# Sixteen rounds of edits on a nanobody against a viral thiol oxidase

The target is a thiol oxidase from a viral metagenome, and the sequence shown may be only one domain of it. The binder is a nanobody, a single antibody domain that meets its target mainly through three loops, CDR1, CDR2 and CDR3. Residues are counted straight along each chain, not by an antibody numbering scheme.

Target sequence: MPCACKHNEPEYPVTDNWGPSLWKILHALAEKGGKVVIPSFRDDEKRQWILLIEIMPKMIPCENCREHALQWILRHPIKAIKDIGPNEMYEWITTWVYEFHEDVNRRTGKPSFDKALLSQVYGQVDINTVYKEMKPFIETAIRLSGITLFPWQKWTNYLRMLSSLYGL

Starting design: QVKLEESGGGLVQAGGSLRLSCAASGRTDILYLMGWFRQTPGKERELVAAITLNNGATHYADSVKGRFTISRDNAKSTVYLQMNSLKPEDTAVYYCAAFELKKEQWYWGPGTQVTVSS

A model of the two together, with the target as the first chain:
């Protein structure tokens, strides 16, 4: 029997639905920075970080959040990662993600997060579980035409590729 | 809602010891990490020690390593800070803090004064 409620649309997602999940994924990946499972993966690691970060704004459901992320990336190019040595990778990428998150915290009136706690908080995060929590909110935004499907598919693929370089 | 309540502060002589306690109540199942911050007048709060509640992993500020020990009570939502070899520069208001990972939200206790005299 068909459901009588088939015409109710889900509410367009608010930033609190997906934002914390996105930060958890980015910080958890950054905690793996430089820790590729095979040393020959180091160039691919940098490439996947660049691809992941540069497509990310296009899959952000909130227009203001998307513009903020675009401006941050323009002023703090992720491509600078190409110029760092392998012993600097961990500190560089954890700092890049941290400073981005702190800029958002400052703009939104949220308290500063102590950088010394990054590893404690994000070092044990299960990225796949967090991705599964975020996914339905992003897909609702796509269904409601707030963003398009292709950037989400690309970001998902880059996330999977980068994660595999860390053995995840 | 999460509430944090500190106890164990007070006045102590340099070289002495104190043990701080922080009891969490309410929705404590959502907490990922608990810790201690301290603040002197005119300065920002600084991290002292933290413990991750699911696995017991710890972190210490450099200024307190080897002197302070953070621990938890497995049966209760309580964390402790054992402070040994206290110095006058340890004088501050000590705040218990807890972090909810899902919402990325901090909860704070009201603070307890620790004063270390020469």
């Amino acid at each position: 029997m068909p459901c009588a409620c088939k015409h109710n649309e889900p509410e367009y997602p608010v930033t609190d639905n997906w934002g914390p999940s996105l930060w958890k994924i980015l910080h958890a990946l950054a905690e793996k920075g430089g820790k590729v499972v095979i040393p020959s993966f180091r160039d691919d690691e940098k490439r996947q970080w660049i691809l992941l970060i540069e497509i990310m704004p296009k899959m952000i459901p909130c227009e203001n959040c998307r513009e903020h992320a675009l401006q941050w990336i323009l002023r703090h190019p992720i491509k600078a990662i190409k110029d760092i040595g392998p012993n600097e990778m961990y500190e560089w990428i954890t700092t890049w993600v941290y400073e981005f998150h702190e800029d958002v915290n400052r703009r939104t009136g949220k308290p500063s997060f102590d950088k010394a706690l990054l590893s404690q908080v994000y070092g044990q995060v299960d990225i796949n579980t967090v991705y599964k929590e975020m996914k339905p909110f992003i897909e609702t935004a796509i269904r409601l035409s707030g963003i398009t499907l292709f950037p989400w598919q690309k970001w998902t693929n880059y996330l999977r590729m980068l994660s595999s370089l860390y053995g995840l | 809602q999460v509430k944090l309540e500190e106890s164990g502060g007070g006045l102590v002589q340099a070289g002495g010891s104190l043990r701080l306690s922080c009891a969490a109540s309410g929705r404590t199942d959502i907490l990922y990490l608990m810790g201690w911050f301290r603040q002197t007048p005119g300065k920002e709060r600084e991290l002292v020690a933290a413990i991750t509640l699911n696995n017991g992993a710890t972190h210490y500020a450099d200024s307190v390593k080897g002197r302070f020990t953070i621990s938890r009570d497995n049966a209760k939502s309580t964390v402790y800070l054992q402070m040994n070899s206290l110095k006058p520069e340890d004088t501050a208001v000590y705040y218990c803090a807890a972090f909810e990972l899902k919402k990325e939200q901090w909860y704070w206790g009201p603070g307890t004064q620790v004063t270390v005299s020469s």

The starting design had no reliable predicted placement on the target, so there was no trustworthy contact map to begin from. Each round made one or two edits to the best design so far, the incumbent, and compared the result with it. All structures and outcomes here were computed; nobody measured binding.

1. Round 1 tried F99Y/K102Q, two edits in the binder's CDR3. The pair was disfavored by the calculation, and the starting design stayed the incumbent. F99Y adds a hydroxyl to an aromatic ring, while K102Q removes a positive charge. Neither the old nor the new design was placed confidently, so no contacts explain the result, and the two edits cannot be separated.

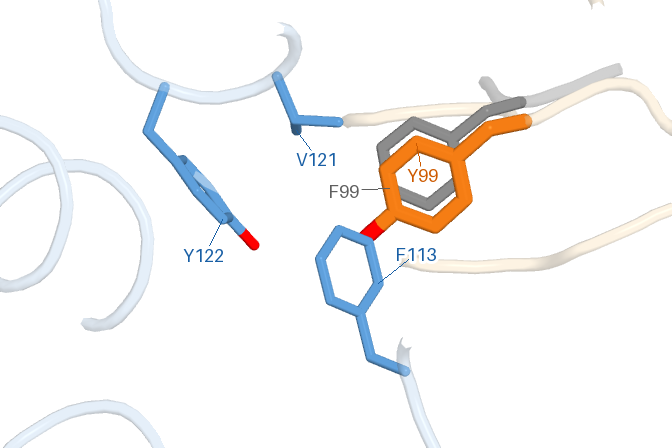
Close-up of F99Y, with the old side chain in gray, the new one in orange and target residues F113, V121 and Y122 in blue. Here and below, any dashes link polar atoms that lie close in one sampled model; the text follows the consensus of the predictions, so the two can differ.

2. Round 2 moved to CDR2 with A50L/T58I. It too was disfavored by the calculation, leaving the incumbent unchanged. Both edits put larger, greasier side chains into the loop: leucine for a small alanine, and isoleucine for a threonine that carries a hydroxyl. Again there was no dependable pose before or after, so the contacts are silent on the cause, and the blame cannot be divided.

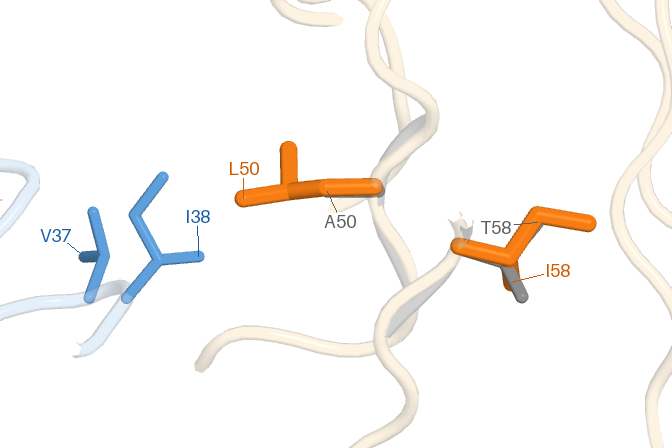
Close-up of A50L/T58I, with the old binder laid onto the new pose and target residues V37 and I38 drawn.

3. Round 3 returned to CDR2 position 58 with a single edit, T58A. This one was favored by the calculation and became the incumbent. The binder now had a confident predicted placement, in which A58 made only light contact with the target's Q120. So small a contact is unlikely to account for the gain by itself. One inference is that a smaller side chain let the loop sit more comfortably against the target.

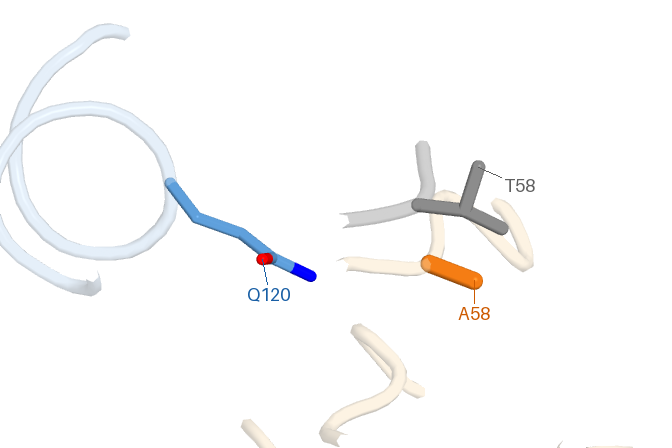
Close-up of T58A beside target residue Q120.

4. Round 4 tested E104D in CDR3, which keeps the negative charge but shortens the side chain. It was disfavored by the calculation, so E104 stayed. In the incumbent, E104 lay against the target's P20, K24 and Y122 and hydrogen-bonded to Y122. D104 kept that bond and added one to H101, but packed only on P20. The binder's L101 also began packing on Y122. The shorter side chain's lost packing may have outweighed the new bond.

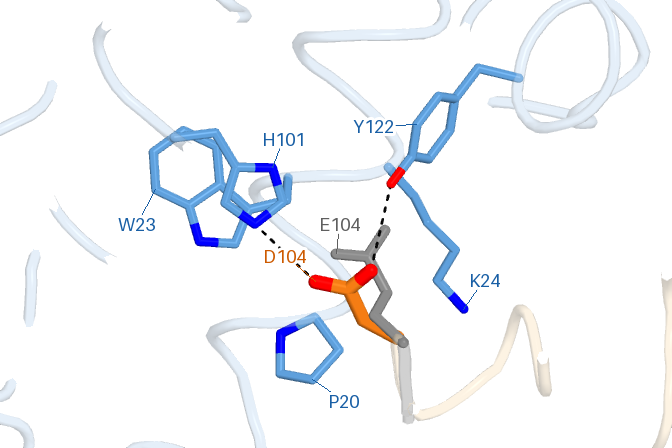
Close-up of E104D with target residues P20, W23, K24, H101 and Y122.

5. Round 5 combined H59Y in CDR2 with K102Y in CDR3. The calculation was neutral, ranking the pair about level with the incumbent, which was kept. H59 had packed on the target's L117; Y59 packed on neighboring A116 instead. At position 102, the binder's backbone hydrogen-bonded to K24 both before and after. A backbone bond need not depend on the side chain, which may be why so large a swap there changed little.

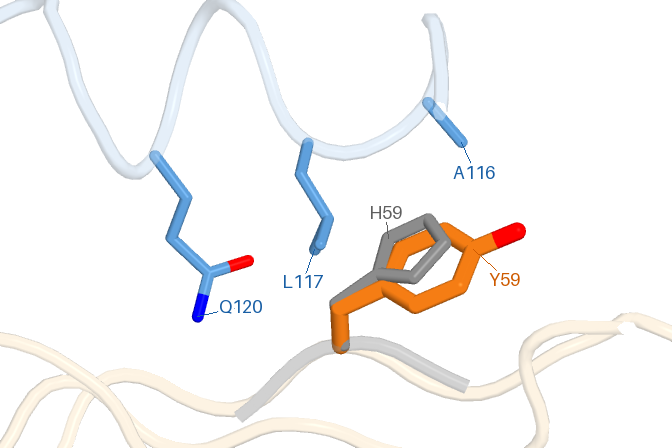
Close-up of H59Y with target residues A116, L117 and Q120.

6. Round 6 replaced a long, charged CDR3 side chain with none at all: K103G. The edit was strongly disfavored by the calculation, and K103 remained. In the incumbent, K103 had only a slight contact with the target's P20, and with glycine the confident placement was gone. Losing so minor a contact hardly explains a drop this large. Glycine's extra backbone flexibility may have unsettled the loop, but that is only a guess.

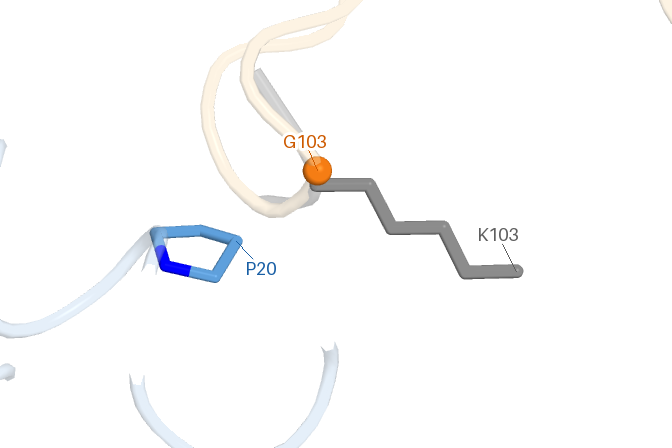
Close-up of K103G beside target residue P20.

7. Round 7 paired Y32F in CDR1 with H59S in CDR2. The pair was favored by the calculation and became the incumbent. Y32's side chain had hydrogen-bonded to the backbone of the target's Q120 and V121; F32 gave up those bonds but still packed on V121. Meanwhile, S59 exchanged the histidine's packing on L117 for a hydrogen bond to Q120. That new polar contact may have helped offset the lost ones, though the round cannot say which edit mattered.

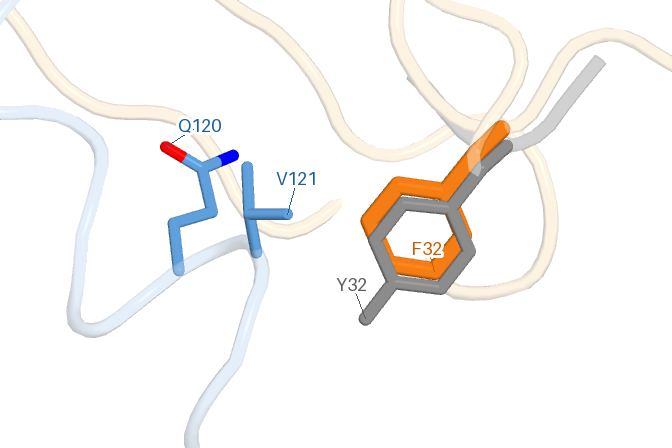
Close-up of Y32F with target residues Q120 and V121.

8. Round 8 joined A57L in CDR2 to F99Y in CDR3. It was strongly disfavored by the calculation, and the incumbent held. Before the edits, A57's backbone hydrogen-bonded to the target's Q120, and F99 packed on F113 and V121. Afterwards the binder was no longer placed with confidence. A bulkier residue at 57 and a polar hydroxyl in a greasy contact at 99 are both plausible causes, but they were not tested apart.

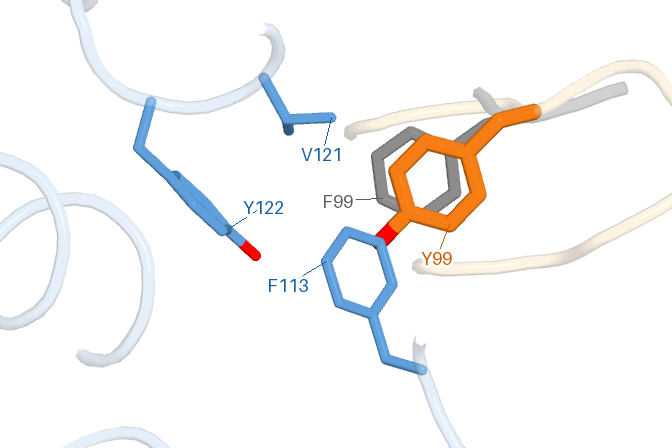
Close-up of F99Y with target residues F113, V121 and Y122.

9. Round 9 brought back E104D, this time alongside K102N, its neighbor in CDR3. The pair was strongly favored by the calculation and became the incumbent. N102's side chain hydrogen-bonded to the target's K24, replacing a bond from the backbone of K102. D104 gave up E104's contacts with K24 and Y122, but kept P20, bonded to H101 and formed a salt bridge and a backbone hydrogen bond with K110. L101 dropped its backbone bond to K24 and packed on Y122. The opposite charges of D104 and K110 offer a likely reason for the gain. E104D without K102N had fared poorly in an earlier background, and K102N was not tried alone.

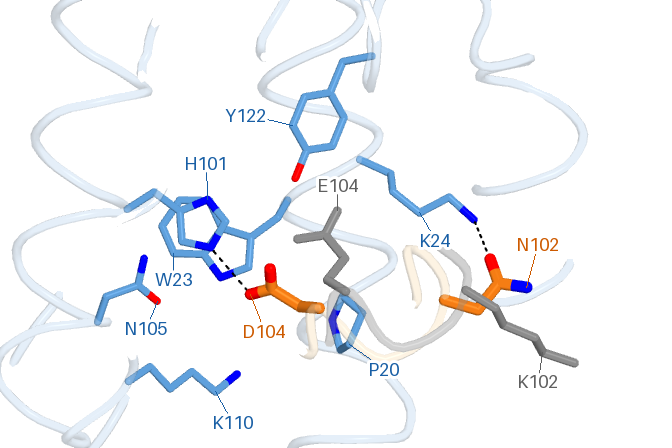
Close-up of K102N/E104D with target residues P20, W23, K24, H101, N105, K110 and Y122.

10. Round 10 tried A58D in CDR2 with D104I in CDR3, adding an acid at one position and removing one at the other. The result was strongly disfavored by the calculation, so both incumbent residues stayed. D58 touched Q120 as lightly as A58 had. I104 packed on the target's P20 and H101 but lost the bond to H101 and both links to K110, while N102 now reached K24 through its backbone rather than its side chain. Isoleucine cannot replace an acid's charge, a probable part of the loss, though A58D may have contributed.

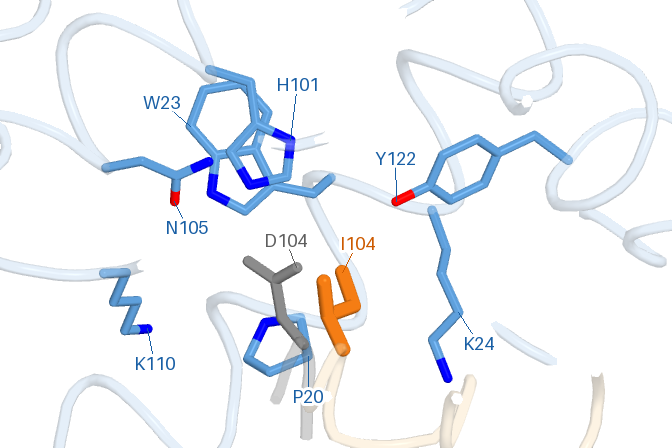
Close-up of D104I with target residues P20, W23, K24, H101, N105, K110 and Y122.

11. Round 11 changed two large hydrophobic residues of CDR3 with L101F/W106Y. The pair was strongly disfavored by the calculation, and neither edit was kept. L101 had packed on the target's K24 and Y122, and W106 on F113 and L117. With both changed, the confident placement disappeared. Hydrophobic contacts depend on size and shape, so a poorer fit is a reasonable inference, but the pair does not show which change was costly.

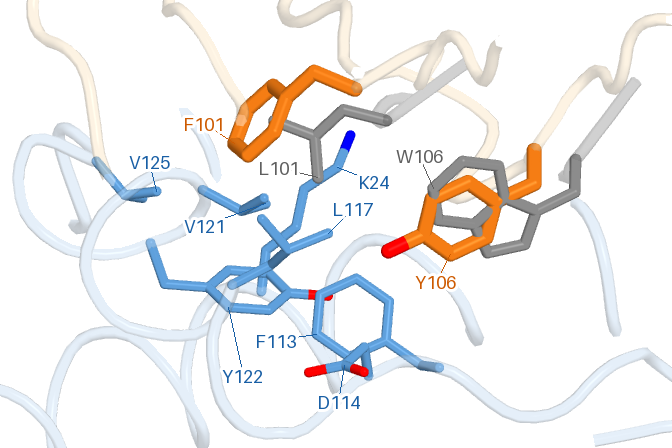
Close-up of L101F/W106Y with target residues K24, F113, D114, L117, V121, Y122 and V125.

12. Round 12 lengthened one CDR3 side chain while keeping its amide: N102Q. The edit was strongly disfavored by the calculation, so N102 stayed. Q102 still hydrogen-bonded to the target's K24, but nearby D104 lost both its salt bridge and its backbone bond to K110. The longer side chain may have shifted the loop enough to break that neighboring contact.

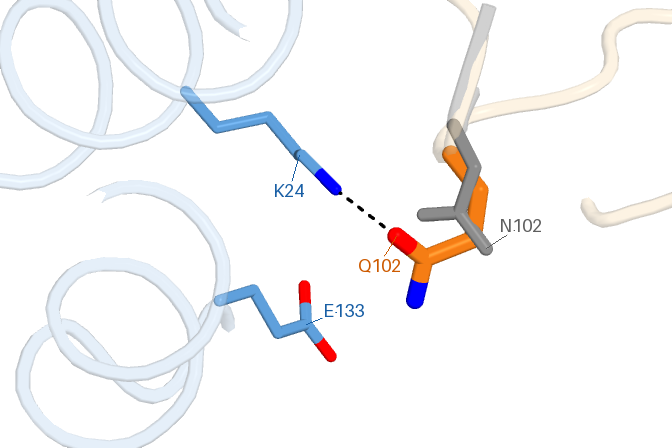
Close-up of N102Q with target residues K24 and E133.

13. Round 13 stayed at position 102 with N102D, close to N102 in size but negatively charged. The calculation was neutral, and asparagine was kept. The hydrogen bond to the target's K24 became a salt bridge. Both side chains are short and polar and can pair with a lysine, which fits the near tie.

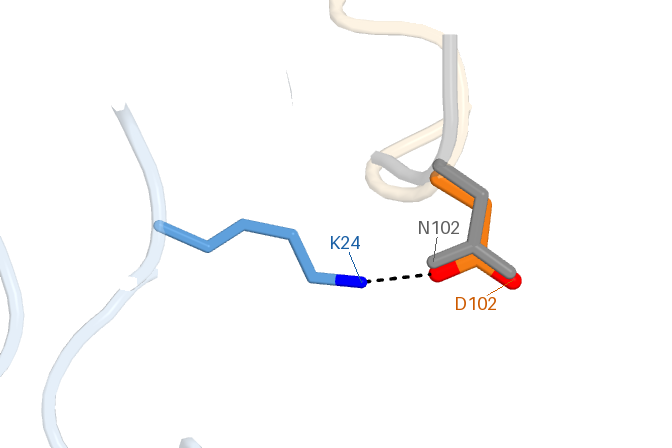
Close-up of N102D beside target residue K24.

14. Round 14 tested A50V in CDR2, a modest increase in bulk. It was strongly disfavored by the calculation, and A50 remained. Residue 50 itself kept the same light contact with the target's L117 and Q120. Elsewhere, the binder's L33 in CDR1 stopped packing on Q120, while L101 began packing on V121. Valine's extra size may have pushed its surroundings out of place, though these modest shifts do not fully explain so large a loss.

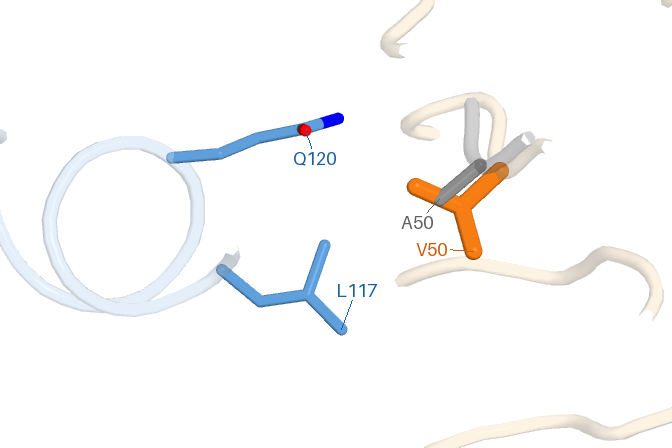
Close-up of A50V with target residues L117 and Q120.

15. Round 15 put a greasy side chain at position 102: N102L. This was strongly disfavored by the calculation, and N102 was retained. The hydrogen bond to the target's K24 vanished, leaving only faint contact with K24 and P20. Leucine cannot hydrogen-bond through its side chain, so it offers little to a charged lysine.

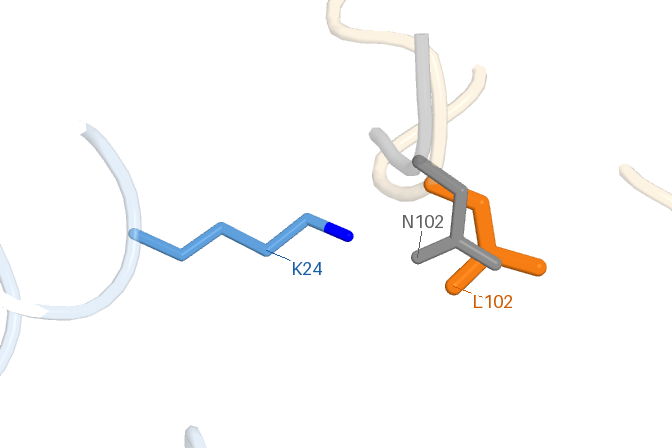
Close-up of N102L beside target residue K24.

16. Round 16 revisited K103G, now in a CDR3 carrying N102 and D104. This time it was favored by the calculation and became the incumbent. K103 had only brushed the target's P20 and K110, and G103 did the same. Removing a positive charge beside K110 may have helped, since like charges repel. In the earlier test of this edit, K103 had not touched K110, so the setting was different.

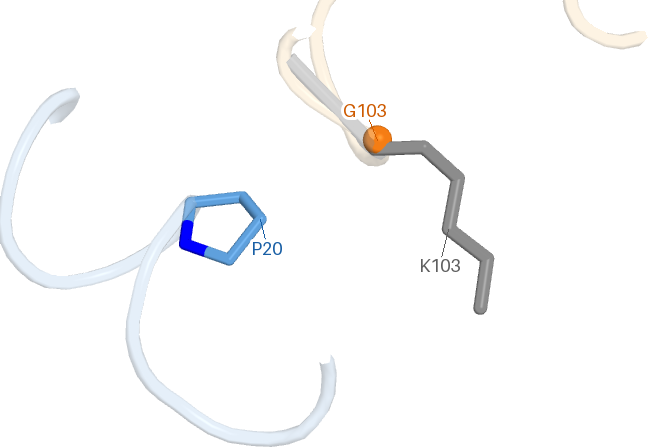
Close-up of K103G, in the later background, beside target residue P20.

The design from round 16 is the overall best. It carries Y32F, T58A, H59S, K102N, K103G and E104D, and was strongly favored by the calculation over the starting design, with a confident predicted interface.

Best design: QVKLEESGGGLVQAGGSLRLSCAASGRTDILFLMGWFRQTPGKERELVAAITLNNGAASYADSVKGRFTISRDNAKSTVYLQMNSLKPEDTAVYYCAAFELNGDQWYWGPGTQVTVSS

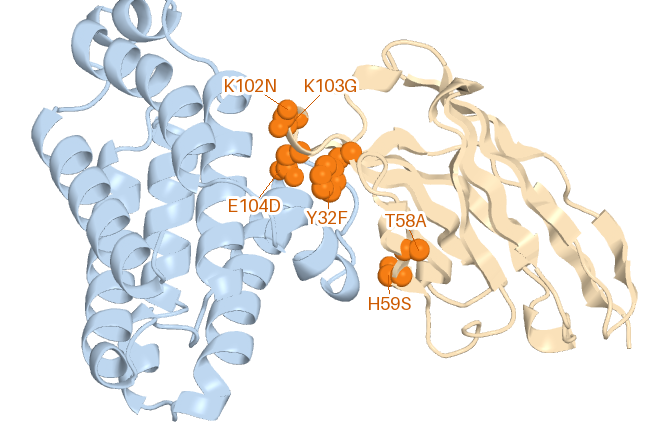
The whole complex, with the target in pale blue, the binder in pale orange and the side chains that differ from the start as orange spheres.

What does this target want from a binder? The predictions favor a greasy core flanked by polar and charged contacts. In the core, the binder's F99 and W106 meet the target's F113, F99 and F32 meet V121, and W106 and framework residue L47 meet L117. L101 packs on K24 and Y122. Keeping F99, L101 and W106 looks prudent: every change tried there was disfavored, though always as part of a pair.

Around that core, position 102 favors a short polar side chain facing K24. Asparagine and aspartate ranked alike, while glutamine and leucine fell well behind. Position 104 favors aspartate when 102 is asparagine, with its charge meeting K110; beside the original K102, in an earlier background, glutamate did better. Glycine at 103 also depended on its surroundings, so an edit that fails once may deserve another test after its neighbors change.

In CDR2, the predictions favor small residues. Alanine suits position 50, where valine alone was costly, and position 58, where it beat threonine. Alanine at 57 bonds to Q120 through its backbone, and the one larger residue tried there failed alongside F99Y. T52 and S59 add hydrogen bonds to Q120, although S59 was tested only together with Y32F. The things to avoid are extra bulk in CDR2, a greasy side chain facing K24, and the loss of the acid that meets K110.